# A helical minibinder against a biotin carboxyl carrier protein

The surface this binder covers is a helical stretch of phenylalanine, leucine, isoleucine and methionine, bordered by charged residues on nearby loops and strands. It belongs to the biotin carboxyl carrier protein subunit of acetyl-CoA carboxylase from Catalimonadaceae. The binder has 68 residues and three helices, and meets the target mainly through helices 2 and 3.

Target sequence: MLLKANIHEQQKYEVELKSEQTLINNQDFSHKLSSLTEHTFHLLHEHRSYKIEVVKSDYSRKDFLLKINGRQIPVKLQDRFDQLIEAMGMQAADELADKEILAPMPGLVLQFHVNEGDEVKKGSPLLTLEAMKMENVLKSPGDGKVAKIHVEAGKSVEKNQLMVVLE

Starting binder: SKRALIRSVDRLFKRLRAEGLITDQEYTDFDRALRVVKAHNPPYEKLAEIMDEMIKIGEDQIEERRKQ

Predicted starting complex, target first:
Amino acid sequence: MLLKANIHEQQKYEVELKSEQTLINNQDFSHKLSSLTEHTFHLLHEHRSYKIEVVKSDYSRKDFLLKINGRQIPVKLQDRFDQLIEAMGMQAADELADKEILAPMPGLVLQFHVNEGDEVKKGSPLLTLEAMKMENVLKSPGDGKVAKIHVEAGKSVEKNQLMVVLE
Amino acid sequence: SKRALIRSVDRLFKRLRAEGLITDQEYTDFDRALRVVKAHNPPYEKLAEIMDEMIKIGEDQIEERRKQ
């Protein structure tokens, strides 16, 4: 499995996962990785010990926030499909801007105006978000069909949390 | 048509997942990339090239799993 990893959006690495071996930038990465819990791991590499916590994960967008020996490190991964899309001159952020509705600010989801499967047009109301004691009706950025709703009424969301996917 | 080609490749990957030849995560990775391609809406010739490369990636995923 071949991945590209971006650390702090500045440091890029090629990671190849083979059944018995990991390569980083085509060089062998000797390590032992142990699961401590579902979200915490211990890594041994070159006689050094690292504690890794997955603080936040979005496996669909491949955005992660790790905590490594107490330091928070944002990581973005690209799989082979992501790499193909980039090589063909496309960027997911640009192409999906009208298809993914992210929370513009932290807040409480009050209600939905749509269900999965509904057809919507640009400007159609999707949901109401309460932030700073004000109700914010979030509207569709484009035409489409509601493919998935990832959040629930009565639950809080964080800034940039994925809420609705259109197709 | 472009829609028919996209639908054909999507059905293939749905079948690969249903048969356990690729994981749910591998399908999710494919599906998100396919959504990017659909939104970009490339000309048919370019779309066909992208679909061929996506199929090759799927074939490699199956082959890597067989080797362990």

All structures here are computed, so every effect on binding is a prediction rather than a measurement. Each mutant is built from the running best and compared with it, and its changes are kept only if it does better.

## 1. H40Y

With H40Y in helix 2, predicted binding is weaker. The histidine rests against the target's M90 and hydrogen-bonds to its E95. Tyrosine keeps only M90, and the binder shifts, separating its F13 from the target's F81. The larger ring may fit this corner poorly.

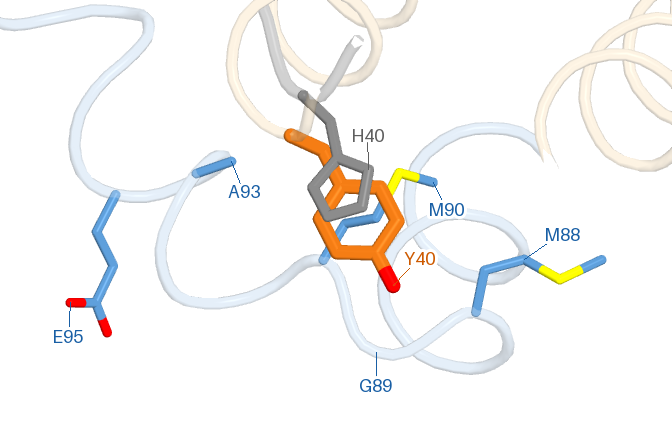
Binder change H40Y near the target's M90 and E95, with the old side chain gray, the new one orange and target residues blue. These views use one predicted model apiece and draw its polar contacts as dashes; the text follows the consensus of the predictions, so the two can differ.

## 2. F30W, I50V and D60G

F30W, I50V and D60G together make the modelled interface deteriorate sharply. Binder W30 still meets the target's F81, and V50 its M88, but glycine in helix 3 gives up the salt bridge to the target's R80. Glycine also tends to destabilize helices, though no single change can be blamed.

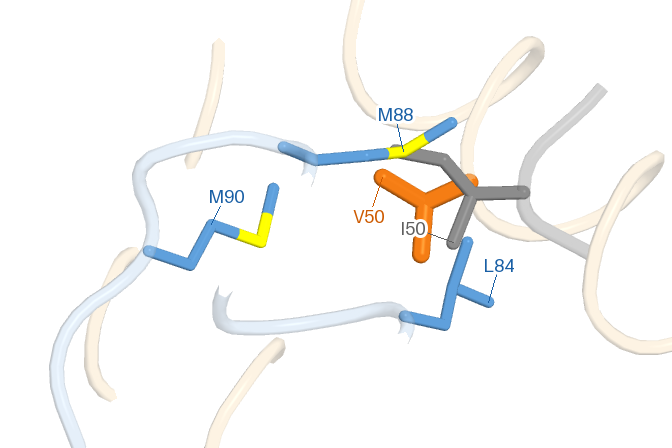
Binder change I50V beside the target's L84, M88 and M90.

## 3. E26T, A39P and D60A

After E26T, A39P and D60A, predicted affinity falls steeply, and the binder cannot be placed reliably. Beforehand, binder E26 grazes the target's F81, A39 touches its E95 and D60 pairs with its R80. Proline could disrupt helix 2, but this mutant does not isolate that effect.

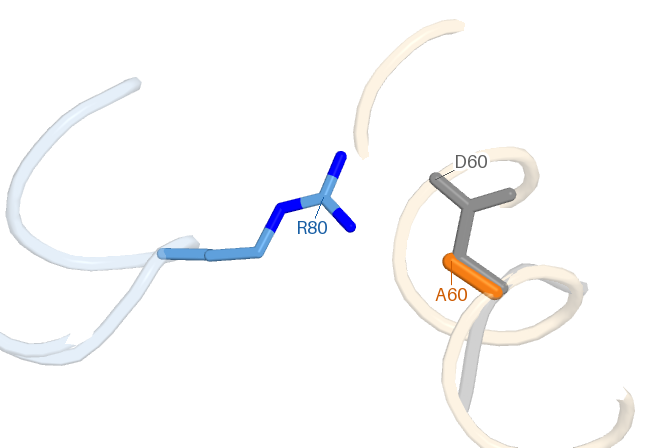
Binder change D60A near the target's R80, overlaid on the earlier design's pose.

## 4. F30H

F30H leaves predicted binding essentially unchanged, so the running best stands. Both rings lie against the target's F81, suggesting that this helix 2 position tolerates a smaller, more polar aromatic.

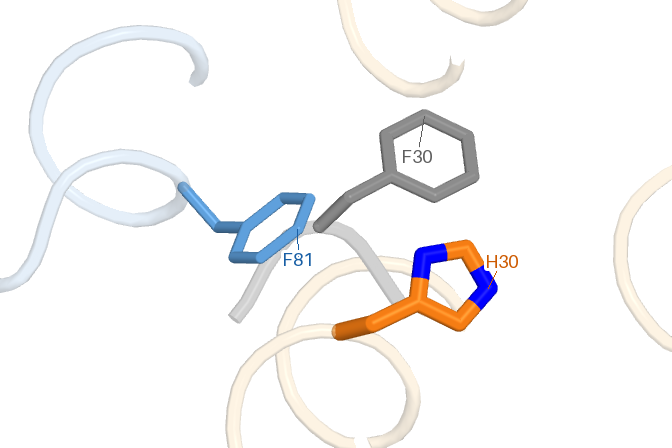
Binder change F30H beside the target's F81.

## 5. F13L

The modelled interaction gets weaker with F13L. Phenylalanine reaches from helix 1 to the target's F81, whereas leucine makes no lasting target contact. The interface rearranges, and binder D29 loses its salt bridge to the target's K62. The ring's extra reach probably helps enclose F81.

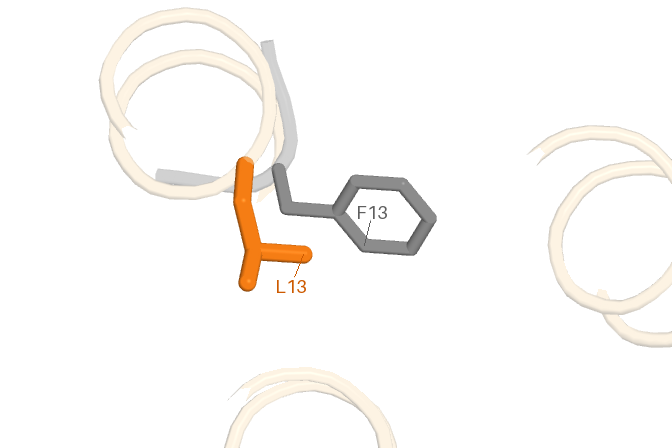
Binder change F13L, with the old binder overlaid on the new pose and no target residue near enough to draw.

## 6. Q68Y

Predicted affinity falls with Q68Y, at the binder's C-terminus. Glutamine only brushes the target's S19, and tyrosine finds no stable partner. Farther off, binder H40 loses a hydrogen bond to the target's E95, and I57 leaves its L84. The local contacts do not explain the result.

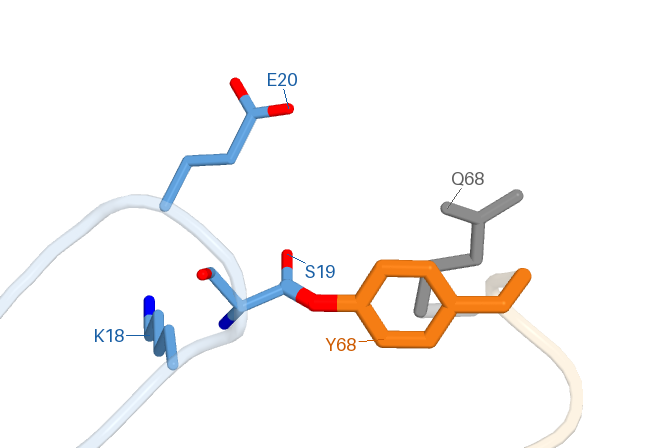
Binder change Q68Y near the target's K18, S19 and E20, with the old binder overlaid on the new pose.

## 7. R32A, R35G and E64S

Combining R32A, R35G and E64S makes predicted binding much weaker and leaves the binder's position uncertain. Both helix 2 arginines form salt bridges with the target's E100 in the running best, while binder E64 hydrogen-bonds to the backbone of the target's M1. Removing both partners of E100 is a plausible cause, although the other effects cannot be separated.

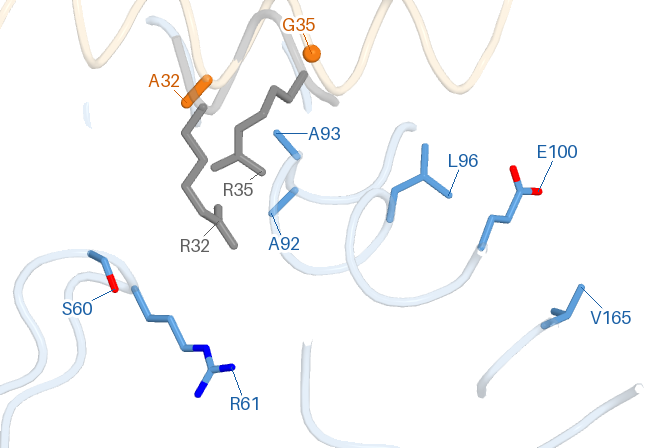
Binder changes R32A and R35G near the target's L96, E100 and V165.

## 8. A39K, H40N and G58A

With A39K, H40N and G58A, the modelled interface improves, and this mutant becomes the running best. Where alanine touched the target's E95, lysine reaches its D98 and forms a salt bridge. Binder N40 retains the target's M90 without histidine's bonds to E95, so those bonds appear dispensable here.

Binder A58, like the glycine before it, has no lasting target contact, but may stabilize helix 3. Helix 1 also picks up contacts with the target's K148 and H150. The credit belongs to the three changes as a set.

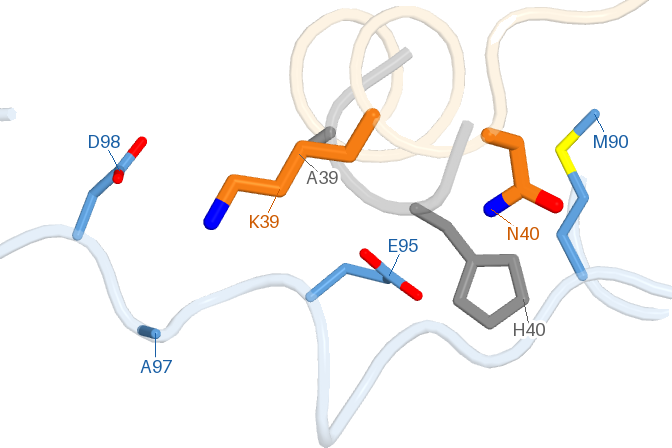
Binder changes H40N and A39K near the target's M90, E95 and D98.

## 9. D29H, R35S and K39R

The modelled interaction gets far weaker with D29H, R35S and K39R, all in helix 2. Binder position 29 moves from the target's D79 and F81 to its Y59, S60 and K62. Serine loses arginine's hold on the target's E100 and V165, and binder R39 lies against the target's L96 instead of pairing with D98. The lost salt bridges may matter, but the whole binder also shifts.

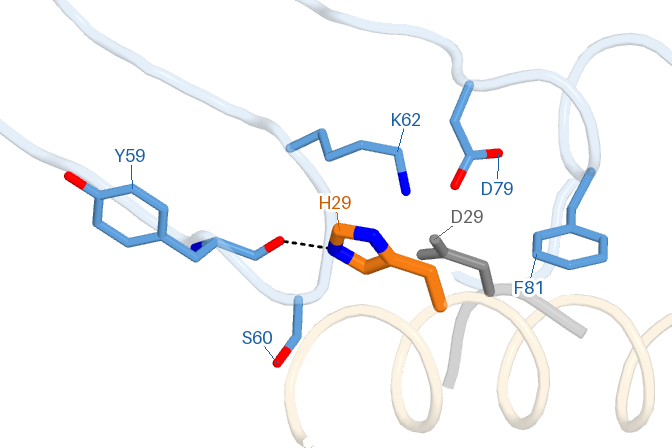
Binder change D29H among the target's Y59, S60, K62, D79 and F81.

## 10. T28A, R32Y and I50V

Predicted affinity falls sharply on introducing T28A, R32Y and I50V. Alanine only grazes the target's L162, which threonine contacted properly. Tyrosine stays by the target's S60 but cannot replace the salt bridge to E100. Valine keeps the target's M88 and loses M90. Each change gives something up, and their shares are unknown.

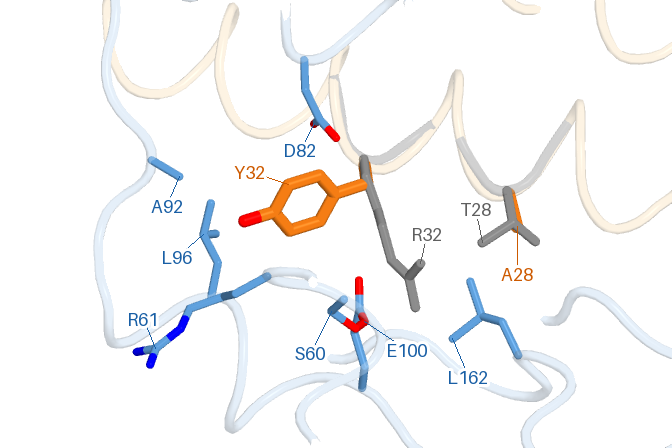
Binder changes R32Y and T28A near the target's S60, E100 and L162.

## 11. V37M, N40Y and E53F

V37M, N40Y and E53F make predicted binding much weaker, with no trustworthy model of the complex. In the running best, binder V37 skims the target's I85 and M90, N40 touches its M90, and E53 lies against its L84. Three larger side chains might crowd this helical surface, but that remains a guess.

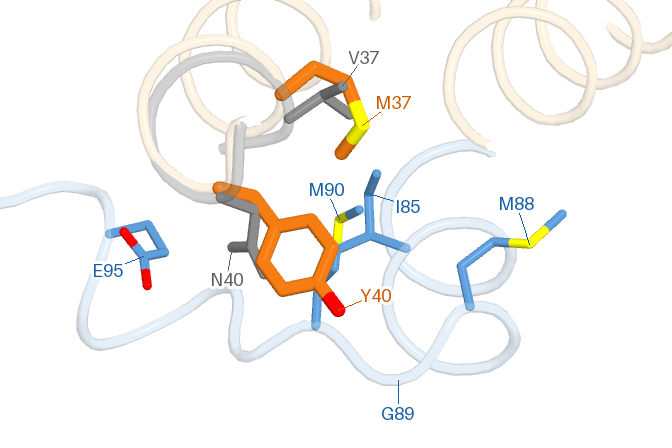
Binder changes N40Y and V37M near the target's I85, M88 and M90, overlaid on the earlier design's pose.

## 12. R32H

With R32H alone, the modelled interface deteriorates. Arginine forms a salt bridge with the target's E100, touches S60 and hydrogen-bonds to the backbone of Y59. Histidine manages only a hydrogen bond to E100. The position seems to need length and a full positive charge, despite the target's nearby K62.

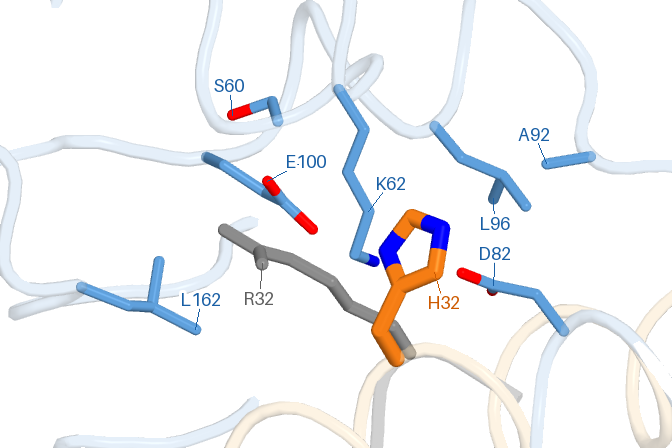
Binder change R32H near the target's S60, K62 and E100.

## 13. T28V

Predicted binding is stronger with T28V, which joins the running best. Threonine touches the target's L162, while valine touches both L162 and H150. Exchanging a hydroxyl for a methyl keeps the shape and probably suits the leucine better. Along helix 2, binder K39 switches its salt bridge from the target's D98 to E95.

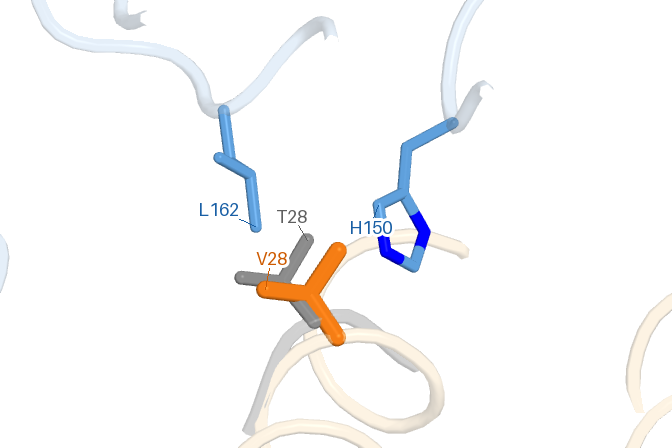
Binder change T28V beside the target's H150 and L162.

## 14. D29N

D29N makes the modelled interaction weaker. Asparagine keeps aspartate's contacts with the target's D79 and F81 and removes the like charge beside D79, which ought to help. Elsewhere, the target's R80 trades binder E64 for D60 as its salt bridge partner. These contacts offer no clear explanation.

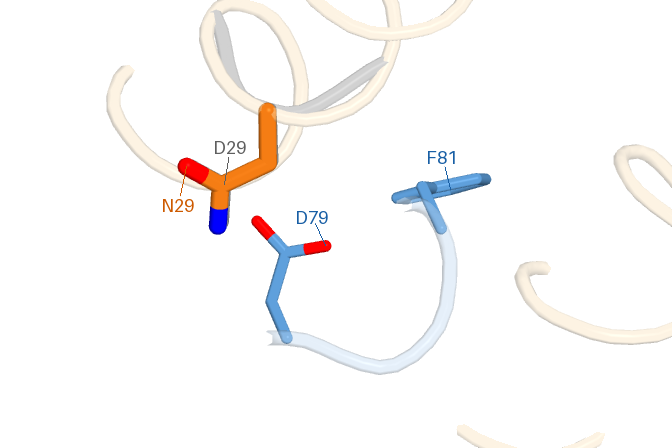
Binder change D29N beside the target's D79 and F81.

## 15. D31Y

Predicted affinity rises with D31Y, and the change is carried forward. Aspartate, in helix 2, forms a salt bridge with the target's K148 and a hydrogen bond with H150. Tyrosine gives these up, lies against both residues and extends to the target's V165. Covering that surface with a broad ring apparently outweighs the lost polar bonds.

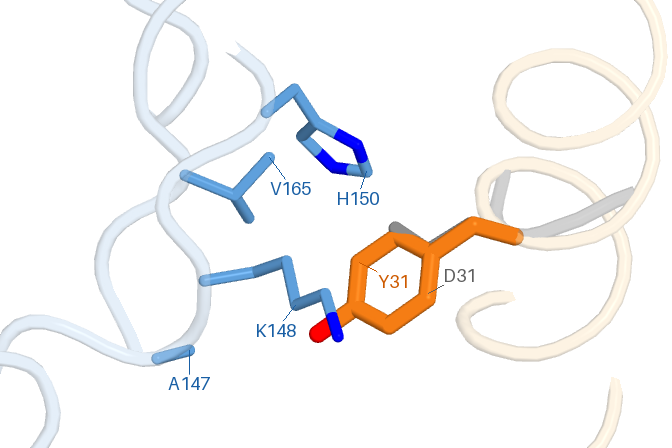
Binder change D31Y beside the target's K148, H150 and V165.

## 16. V28L, R32Y and E49L

The modelled interface deteriorates badly with V28L, R32Y and E49L. Binder position 28 leaves the target's H150 and L162 for P104 and M105, indicating a different seating. Tyrosine again touches the target's S60 and forfeits the E100 salt bridge, while binder L49 keeps glutamate's contact with the target's M88. This fits a need for arginine at binder position 32, without isolating it.

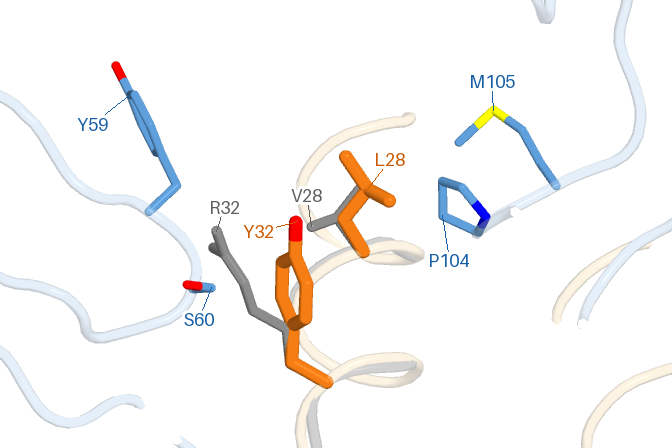
Binder changes R32Y and V28L near the target's S60, P104 and M105, with the old binder overlaid on the new pose.

## 17. V28I, Y31F and N40Y

With V28I, Y31F and N40Y, predicted binding is weaker. Binder I28 and F31 retain their predecessors' partners around the target's H150. Binder Y40 keeps the target's M90 and even adds a hydrogen bond to the backbone of Q91. The contacts do not account for the decline, though every mutant with tyrosine at position 40 has fared worse.

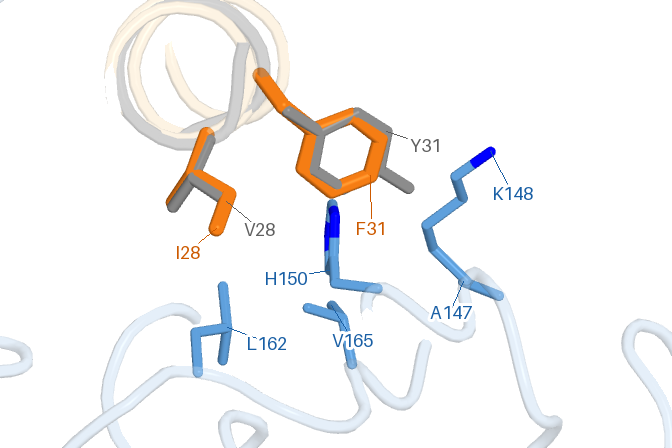
Binder changes Y31F and V28I near the target's K148, H150, L162 and V165.

## 18. Q61Y

Predicted affinity holds about level with Q61Y, and the change is not kept. Glutamine in helix 3 only skims the target's R80 and F81. Tyrosine contacts both more fully, and binder D60 regains its salt bridge with R80, but the added contact brings no clear benefit.

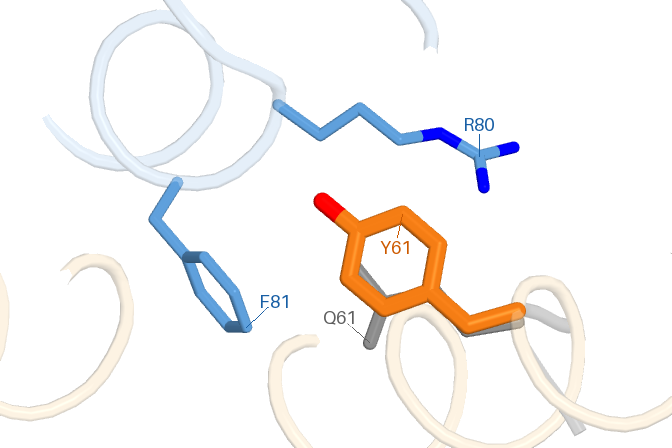
Binder change Q61Y beside the target's R80 and F81.

## What the predictions favor

The best design overall is mutant 15, carrying T28V, D31Y, A39K, H40N and G58A. Its predicted binding is much stronger than that of the starting binder, and its interface is modelled with confidence.

Final binder: SKRALIRSVDRLFKRLRAEGLITDQEYVDFYRALRVVKKNNPPYEKLAEIMDEMIKIAEDQIEERRKQ

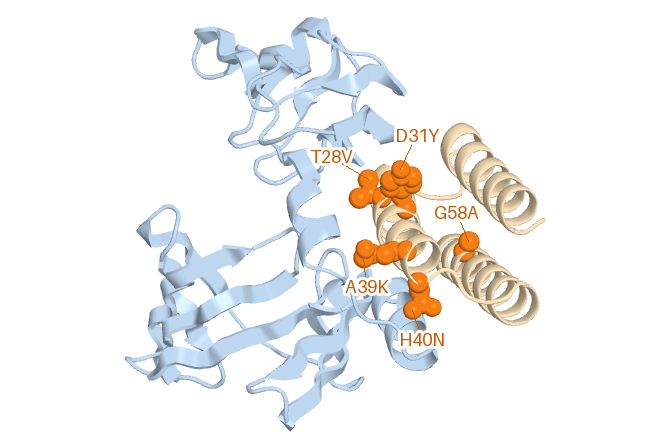
The final complex, with the target pale blue, the binder pale orange and side chains that differ from the start as orange spheres.

The predictions favor a nonpolar cover for the target's F81, L84, I85, M88 and M90, supplied by binder F13, F30, A33, V36, I50, M54 and I57. Of these, only positions 13 and 30 were changed alone: the first prefers phenylalanine to leucine, and the second accepts histidine.

Around the target's K148, H150, L162 and V165, the models prefer valine at binder position 28 and tyrosine at 31, each supported by a single change. The acidic edge appears to want long, positive side chains, with binder R32 and R35 facing the target's E100 and K39 facing its E95. The evidence is firmest for R32.

The predictions argue against replacing that arginine, exchanging binder D29 for asparagine, or putting tyrosine at binder position 40 or 68. Glycine and proline within the binder's helices also look risky, although they were only introduced alongside other changes.